Q: The target is the aspartate carbamoyltransferase catalytic chain from Burkholderiaceae, possibly just one domain of it: MASNMKLFRATQQTLLREAMSQLEMTREEFAARLSVSRRTLDKWLLPSESSDFRALPEMGRAYIQEILTWHSVDSSASNR

The starting nanobody, numbered sequentially, is: QVQLVESGGGLVQAGDSLRLACAASGIDLDEYRAGWFRQAPGKEREYIARIGLILEKTYYADSVKGRYTISRDNAKNTAYLQMNSLKPEDTANYYCAASEGVGRSYQAEGWEYWGQGTQVTVSS

The predicted pose of the binder on its target:
Amino acid sequence: MASNMKLFRATQQTLLREAMSQLEMTREEFAARLSVSRRTLDKWLLPSESSDFRALPEMGRAYIQEILTWHSVDSSASNR
Amino acid sequence: QVQLVESGGGLVQAGDSLRLACAASGIDLDEYRAGWFRQAPGKEREYIARIGLILEKTYYADSVKGRYTISRDNAKNTAYLQMNSLKPEDTANYYCAASEGVGRSYQAEGWEYWGQGTQVTVSS
Repeated sequence: MASNMKLFRATQQTLLREAMSQLEMTREEFAARLSVSRRTLDKWLLPSESSDFRALPEMGRAYIQEILTWHSVDSSASNR
Repeated sequence: QVQLVESGGGLVQAGDSLRLACAASGIDLDEYRAGWFRQAPGKEREYIARIGLILEKTYYADSVKGRYTISRDNAKNTAYLQMNSLKPEDTANYYCAASEGVGRSYQAEGWEYWGQGTQVTVSS
């Protein structure tokens, strides 16, 4: 319950990094999971003040939050 | 400038406990995954444990599972490794690491920042 509130308040950059960390994915693998180019993912990860920064679509943010919510409650999480 | 500084190592007897600390500066550890590795003389650096970013899930290598506990105190910007039931084979230089959460966590290449290490010696 408290962990889900942290996910809703996180910056998009932190949310994306949390997802890659929990799923043990490189940027290339995670971009494929999200069905976007590596270039798009990199722009989502830029600081918000960067001229190349790209806002994560609201549906994309919600999708990542849901993945982490389901992965977070799975007691059989990766042994690594 | 990012720095990780380990402390708390020393000489202990088999069966003892130790708590290592990793004080960070230049980054906020609550936005980074933190981990511990160790390296015994003549061996490769071995993954021990990690703690996640905002969800703070913990993971352990089989060799230490049940004996070691990783934690983080965000107010002190410090990660900890509590080591219980220490054995002579736990003797090693212990390294703290941090990364932005990308790459393989069980491999040293998945970590961007490293401390200088703190020596733990467990005598029988």

Every structure and binding outcome here is a prediction from modelling, not a measurement.

True or false: tyrosine in place of Glu100, in the binder's CDR3, would outperform the parent, meaning the best design so far.

A: False, they are predicted to tie. The starting design has no reliable pose. Tyr100 rests against the target's Arg17, but that brings no clear advantage, and the start remains the parent.

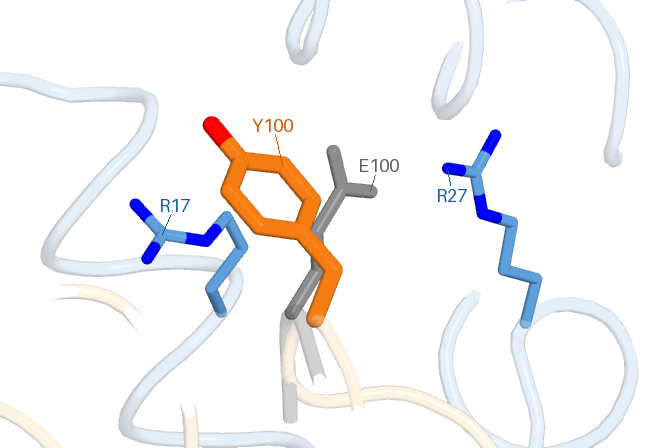
Tyrosine in place of Glu100, with the old side chain gray, the new one orange, and target residues Arg17 and Arg27 blue. In every panel, a dashed line is a polar contact in that particular model; the text counts only contacts that most of the models share.

Q: Quick check on asparagine in place of Arg104, also in CDR3: gain, loss, or wash?

A: A predicted loss. The change removes a long, positive side chain, but neither design docks convincingly, so no contact can be blamed.

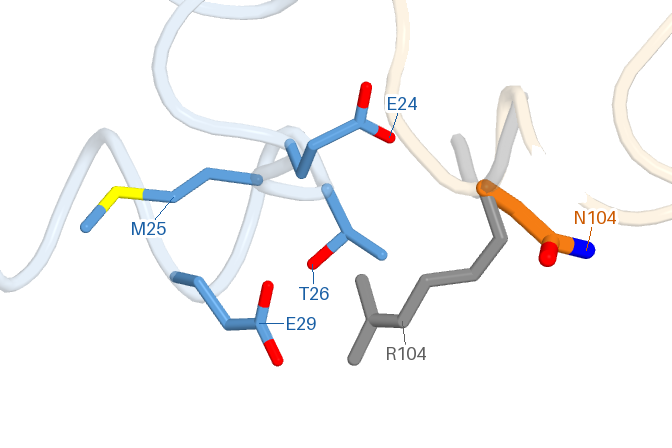
Asparagine in place of Arg104, with target Glu24, Thr26 and Glu29.

Q: Does glutamate in place of CDR1's Arg33 improve or worsen binding?

A: Neither; the prediction is neutral. Even with the charge reversed, the pose stays uncertain.

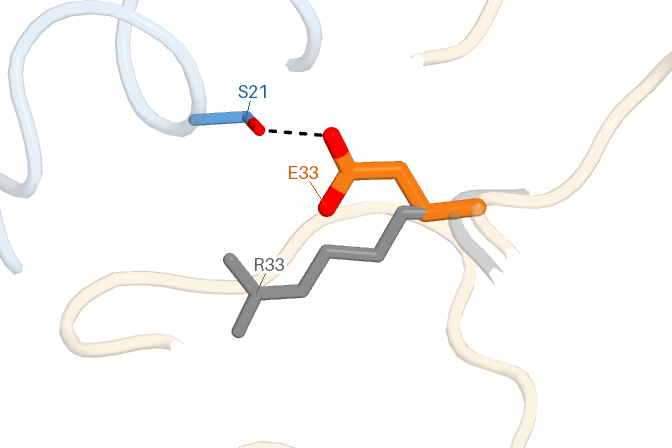
Glutamate in place of Arg33, with target Ser21.

Q: True or false: a candidate with tryptophan in place of CDR2's Ile54, phenylalanine in place of Gly103 and tyrosine in place of Ser105, both in CDR3, would beat the parent.

A: False, it is predicted to underperform. The added aromatic bulk yields no dependable pose, and the three effects cannot be separated.

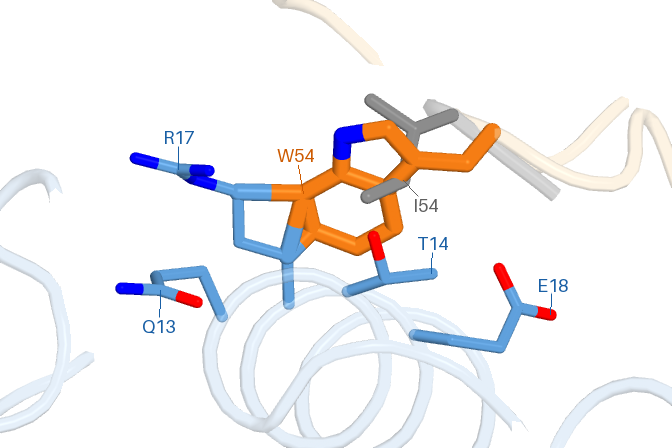
Tryptophan in place of Ile54 near target Thr14, Arg17 and Glu18, with the old binder laid onto the new pose.

Q: Lysine in place of Leu53, in CDR2: gain, loss, or wash?

A: A loss, in the prediction. A hydrophobic side chain becomes charged, but without a trustworthy pose the cause is unclear.

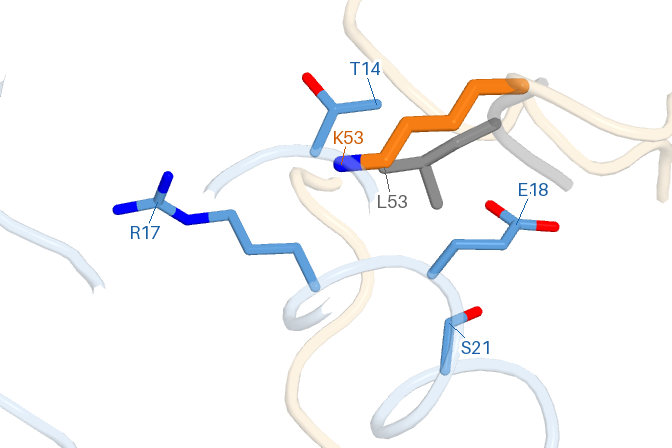
Lysine in place of Leu53, with target Arg17, Glu18 and Ser21.

Q: Does lysine in place of Leu53 help or hurt when joined by histidines in place of Ile54 and Arg104?

A: The set is predicted to hurt, again with no settled pose. The lysine was already unfavorable alone, so this says little about either histidine.

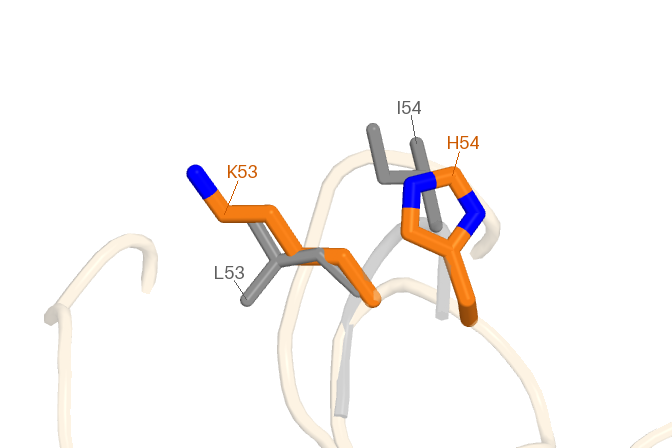
Histidine in place of Ile54 and lysine in place of Leu53, with the old binder laid onto the new pose.

Q: True or false: serine in place of Arg33, with aspartate in place of Gly52 and valine in place of Ile54 in CDR2, would outperform the parent.

A: False, predicted binding is worse. The docking remains unresolved, and no single change can be held responsible.

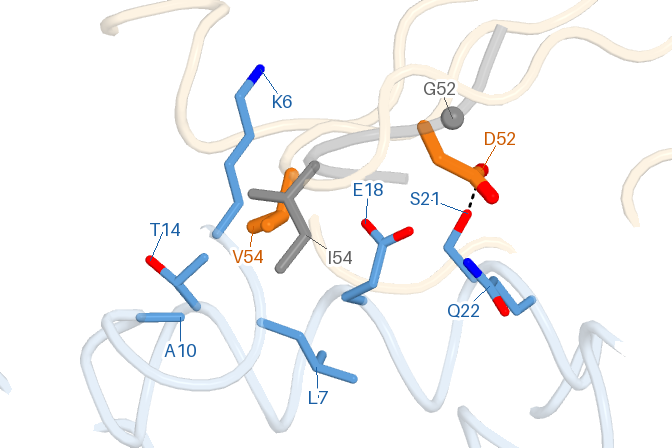
Valine in place of Ile54 and aspartate in place of Gly52, with target Thr14, Glu18 and Gln22.

Q: Glutamine in place of CDR2's Arg50: gain, loss, or wash?

A: A predicted wash. Removing this charge leaves the binder without a reliable pose, as before.

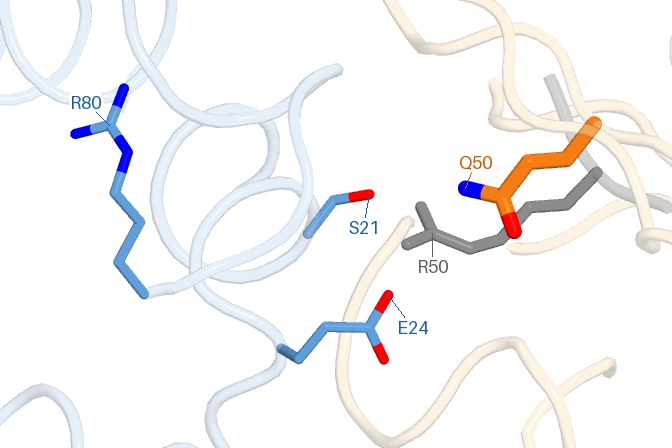
Glutamine in place of Arg50, with target Ser21, Glu24 and Arg80.

Q: Can you tell me whether threonine in place of Ile54 improves or worsens binding?

A: It is predicted to worsen it. Threonine keeps isoleucine's branching but is smaller and more polar. The position may prefer a hydrophobic group, though the pose is too uncertain to show why.

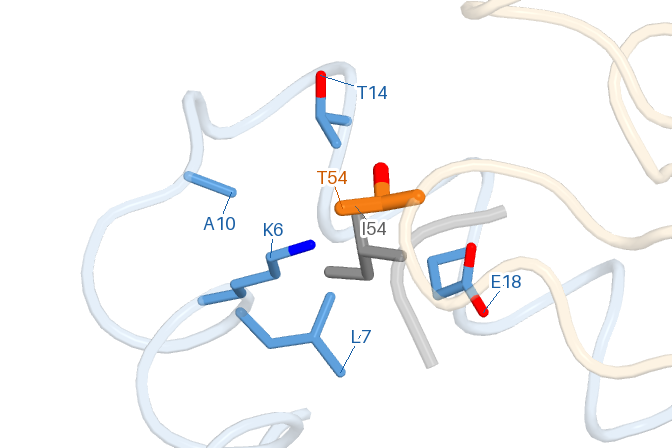
Threonine in place of Ile54, with target Leu7, Thr14 and Glu18.

Q: True or false: methionine in place of Val102, in CDR3, would beat the parent.

A: True, it is predicted to do better. A credible pose appears, with Met102 lying against the target's helical residues Arg17, Met20 and Arg27. Its longer, flexible side chain plausibly reaches a hydrophobic patch formed by Met20 and the arginines' carbon stems. This candidate becomes the parent.

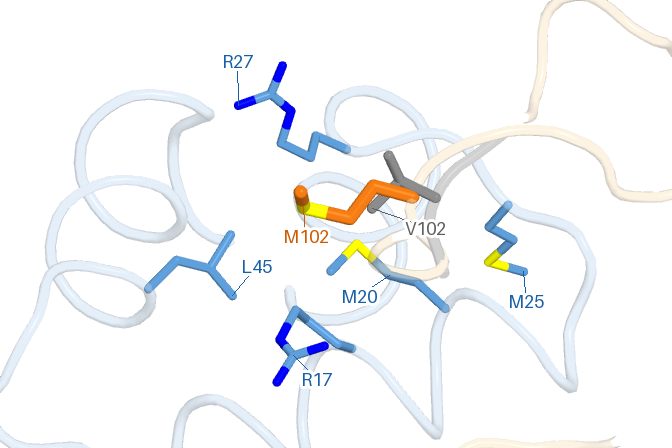
Methionine in place of Val102, with target Arg17, Met20 and Arg27.

Q: Threonine in place of Gly52, phenylalanine in place of Glu100 and proline in place of Met102: gain, loss, or wash?

A: A predicted gain, and all three carry forward. Gly52 only grazed the target's Glu18; Thr52 hydrogen-bonds to it and packs against Ser21 and Gln22. Phe100 keeps Glu100's packing on target Arg17 but loses its backbone hydrogen bond. Pro102 still meets Met20 and Arg27, though not Arg17, and may stiffen the loop. The binder's Arg33 and Gly101 lose their hydrogen bonds to Ser21. Thr52's new contacts could explain the gain, but no change is isolated.

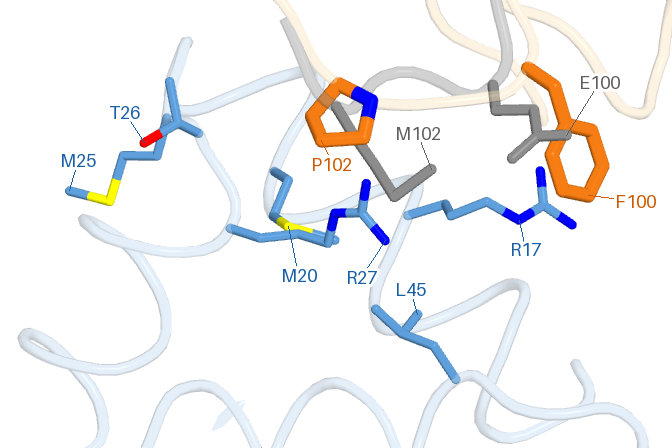
Proline in place of Met102 and phenylalanine in place of Glu100, with target Arg17, Met20 and Arg27.

Q: Does arginine in place of CDR3's Tyr106 improve or worsen binding?

A: It worsens predicted binding. Tyr106 packs against and hydrogen-bonds to Arg80 at the target's C-terminus. Arg106 loses both interactions and merely brushes Glu24 and Asn79. A positive charge is probably a poor neighbor for Arg80.

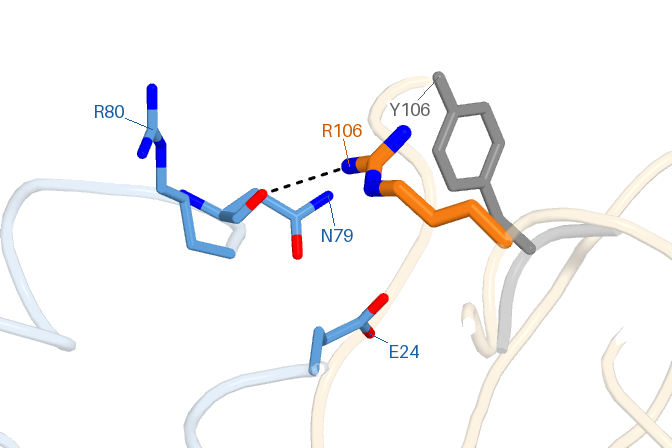
Arginine in place of Tyr106, with target Glu24, Asn79 and Arg80.

Q: True or false: serine in place of CDR2's Leu55, lysine in place of Ser105 and tryptophan in place of Tyr106 would outperform the parent.

A: False, the candidate is predicted to be far worse. Ser55 gains hydrogen bonds to the target's Glu18 and Gln22 but gives up leucine's packing on Leu7. Lys105 keeps the backbone hydrogen bond to Glu24 but loses the one from serine's hydroxyl. Trp106 loses Arg80 altogether. Any of these losses could contribute.

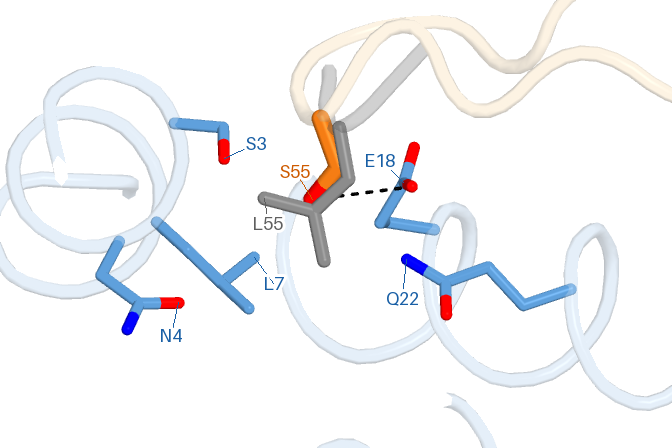
Serine in place of Leu55, with target Leu7, Glu18 and Gln22.

Q: Glutamate in place of Gly101, in CDR3: gain, loss, or wash?

A: A predicted gain, making this the new parent. Gly101 had no steady contact, whereas Glu101 packs against the target's Arg27 and forms a salt bridge with it, the likely source of the benefit. Nearby, the binder's Pro102 picks up Arg17 and Ser21, and Arg104 trades a salt bridge with Glu29 for a backbone hydrogen bond to Glu24.

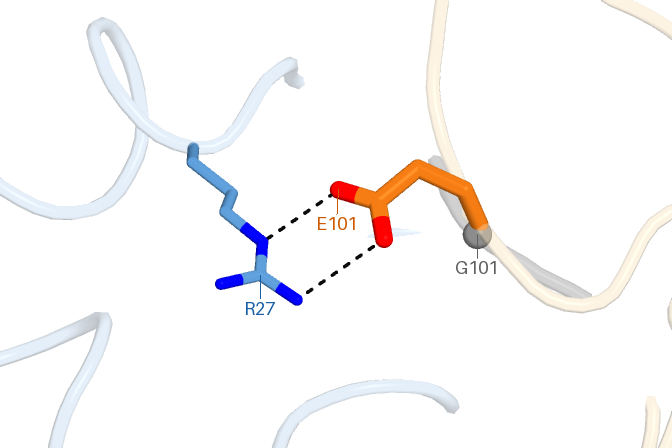
Glutamate in place of Gly101, with target Arg27.

Q: Does methionine in place of Leu53 help or hurt?

A: Neither; it looks neutral in the prediction. Both residues pack against the target's Arg17 and Glu18 and bond to Glu18 through the backbone. Methionine also reaches Ser21, to no clear benefit, so leucine stays.

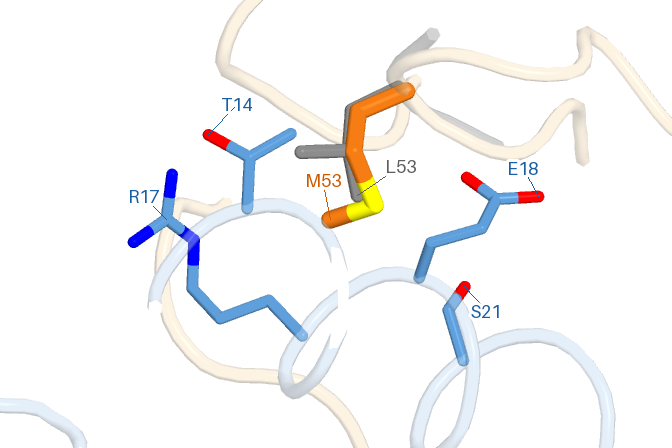
Methionine in place of Leu53, with target Arg17, Glu18 and Ser21.

Q: True or false: tyrosine in place of Leu55 would beat the parent.

A: False, a tie is predicted. Tyr55 keeps the packing on target Leu7 and Glu18, exchanges Ser3 for Leu68, and adds a backbone hydrogen bond to Glu18. The binder's Ile54 also reaches Leu7. Either side chain seems to cover this patch adequately, and the parent stands.

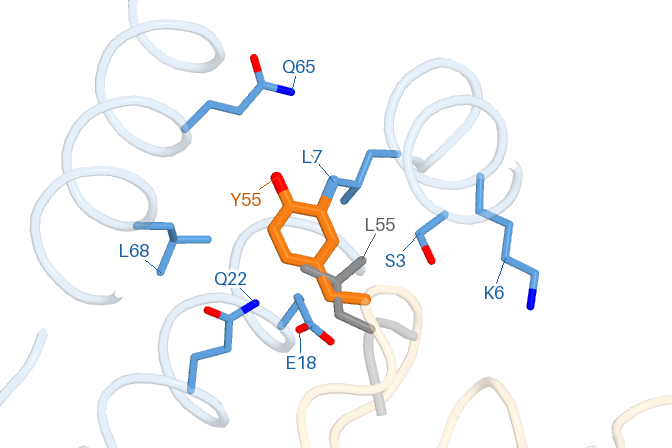
Tyrosine in place of Leu55, with target Leu7, Glu18 and Leu68.

Q: Asparagine in place of Ser105: gain, loss, or wash?

A: A large predicted loss. Ser105 holds Glu24, in a target loop, through both backbone and side chain. Asn105 keeps the backbone bond, but its side chain only packs there. The binder's Arg50 and Arg104 rearrange, losing a salt bridge and a backbone bond to Glu24 while bonding elsewhere, and Pro102 leaves Ser21. Serine's short hydroxyl seems to fit where a longer amide disturbs the network.

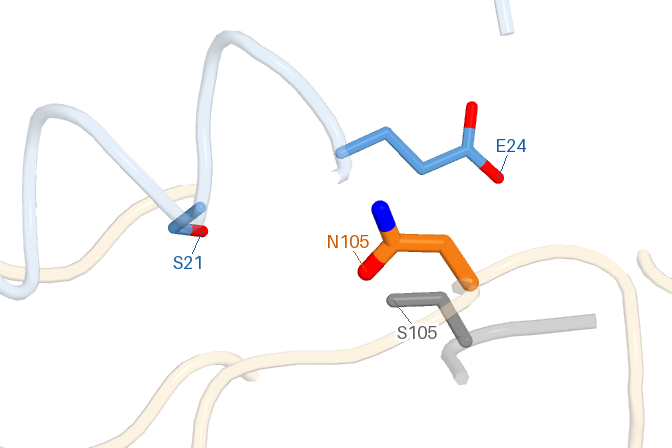
Asparagine in place of Ser105, with target Ser21 and Glu24.

Q: Does arginine in place of Gly103 improve or worsen binding?

A: It makes predicted binding far worse. Gly103 skims the target's Glu24, Met25 and Thr26; Arg103 only grazes Glu24. The binder's Glu101 loses its packing on Arg27, Tyr106 loses its packing on Glu24, and Arg104 swaps its backbone bond to Glu24 for the Glu29 salt bridge. Glycine's small size or flexibility probably lets CDR3 seat properly.

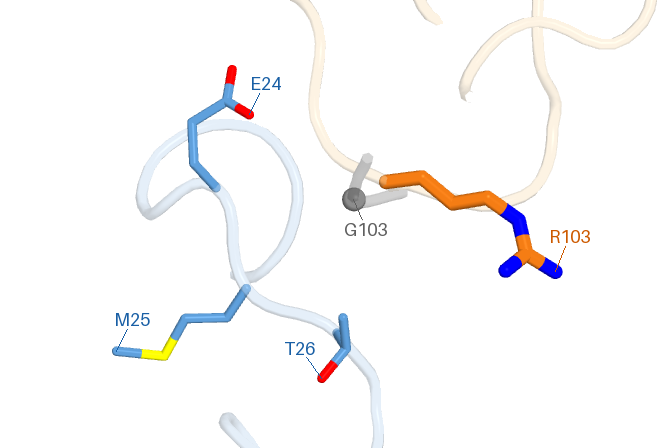
Arginine in place of Gly103, with target Glu24, Met25 and Thr26.

Q: Which design comes out best overall?

A: The one carrying Thr52, Phe100, Glu101 and Pro102, which has a confident modelled interface and is predicted to bind far better than the start: QVQLVESGGGLVQAGDSLRLACAASGIDLDEYRAGWFRQAPGKEREYIARITLILEKTYYADSVKGRYTISRDNAKNTAYLQMNSLKPEDTANYYCAASFEPGRSYQAEGWEYWGQGTQVTVSS

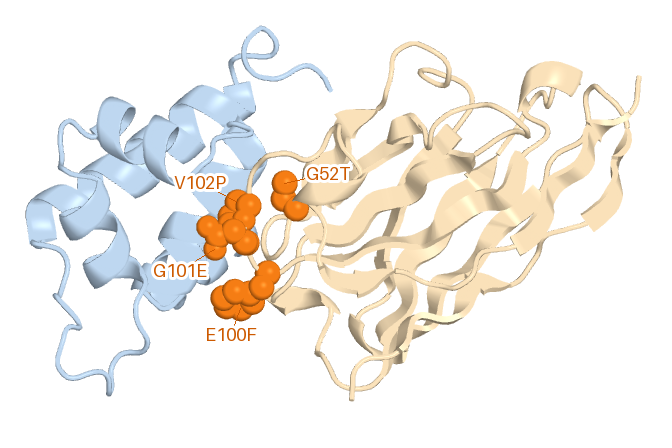
The final complex, with the target pale blue, the binder pale orange and side chains that differ from the start as orange spheres.

Q: What does this target want from a binder?

A: The predictions favor hydrophobic packing along the target's helix from Thr14 to Gln22, edged with polar partners. In CDR2, Thr52 hydrogen-bonds to Glu18, leucine or methionine suits position 53, Ile54 lies against Thr14 and Glu18, and leucine or tyrosine at 55 covers Leu7. In CDR3, Phe100 meets Arg17 and Pro102 meets Arg17 and Met20, although these two and Thr52 were only assessed together.

The target's helical arginines take acidic partners: Glu101 for Arg27 and CDR1's Glu31 for Arg17. Its Glu24 is held by the binder's Arg50, the Arg104 backbone and, above all, the small hydroxyl of Ser105. Its terminal Arg80 rests against the binder's Tyr47, Tyr59 and Tyr106.

The predictions disfavor larger residues at 103 and 105, and arginine at 106. With less certainty, since those poses were unresolved, they also disfavor lysine at 53, threonine at 54 and asparagine at 104.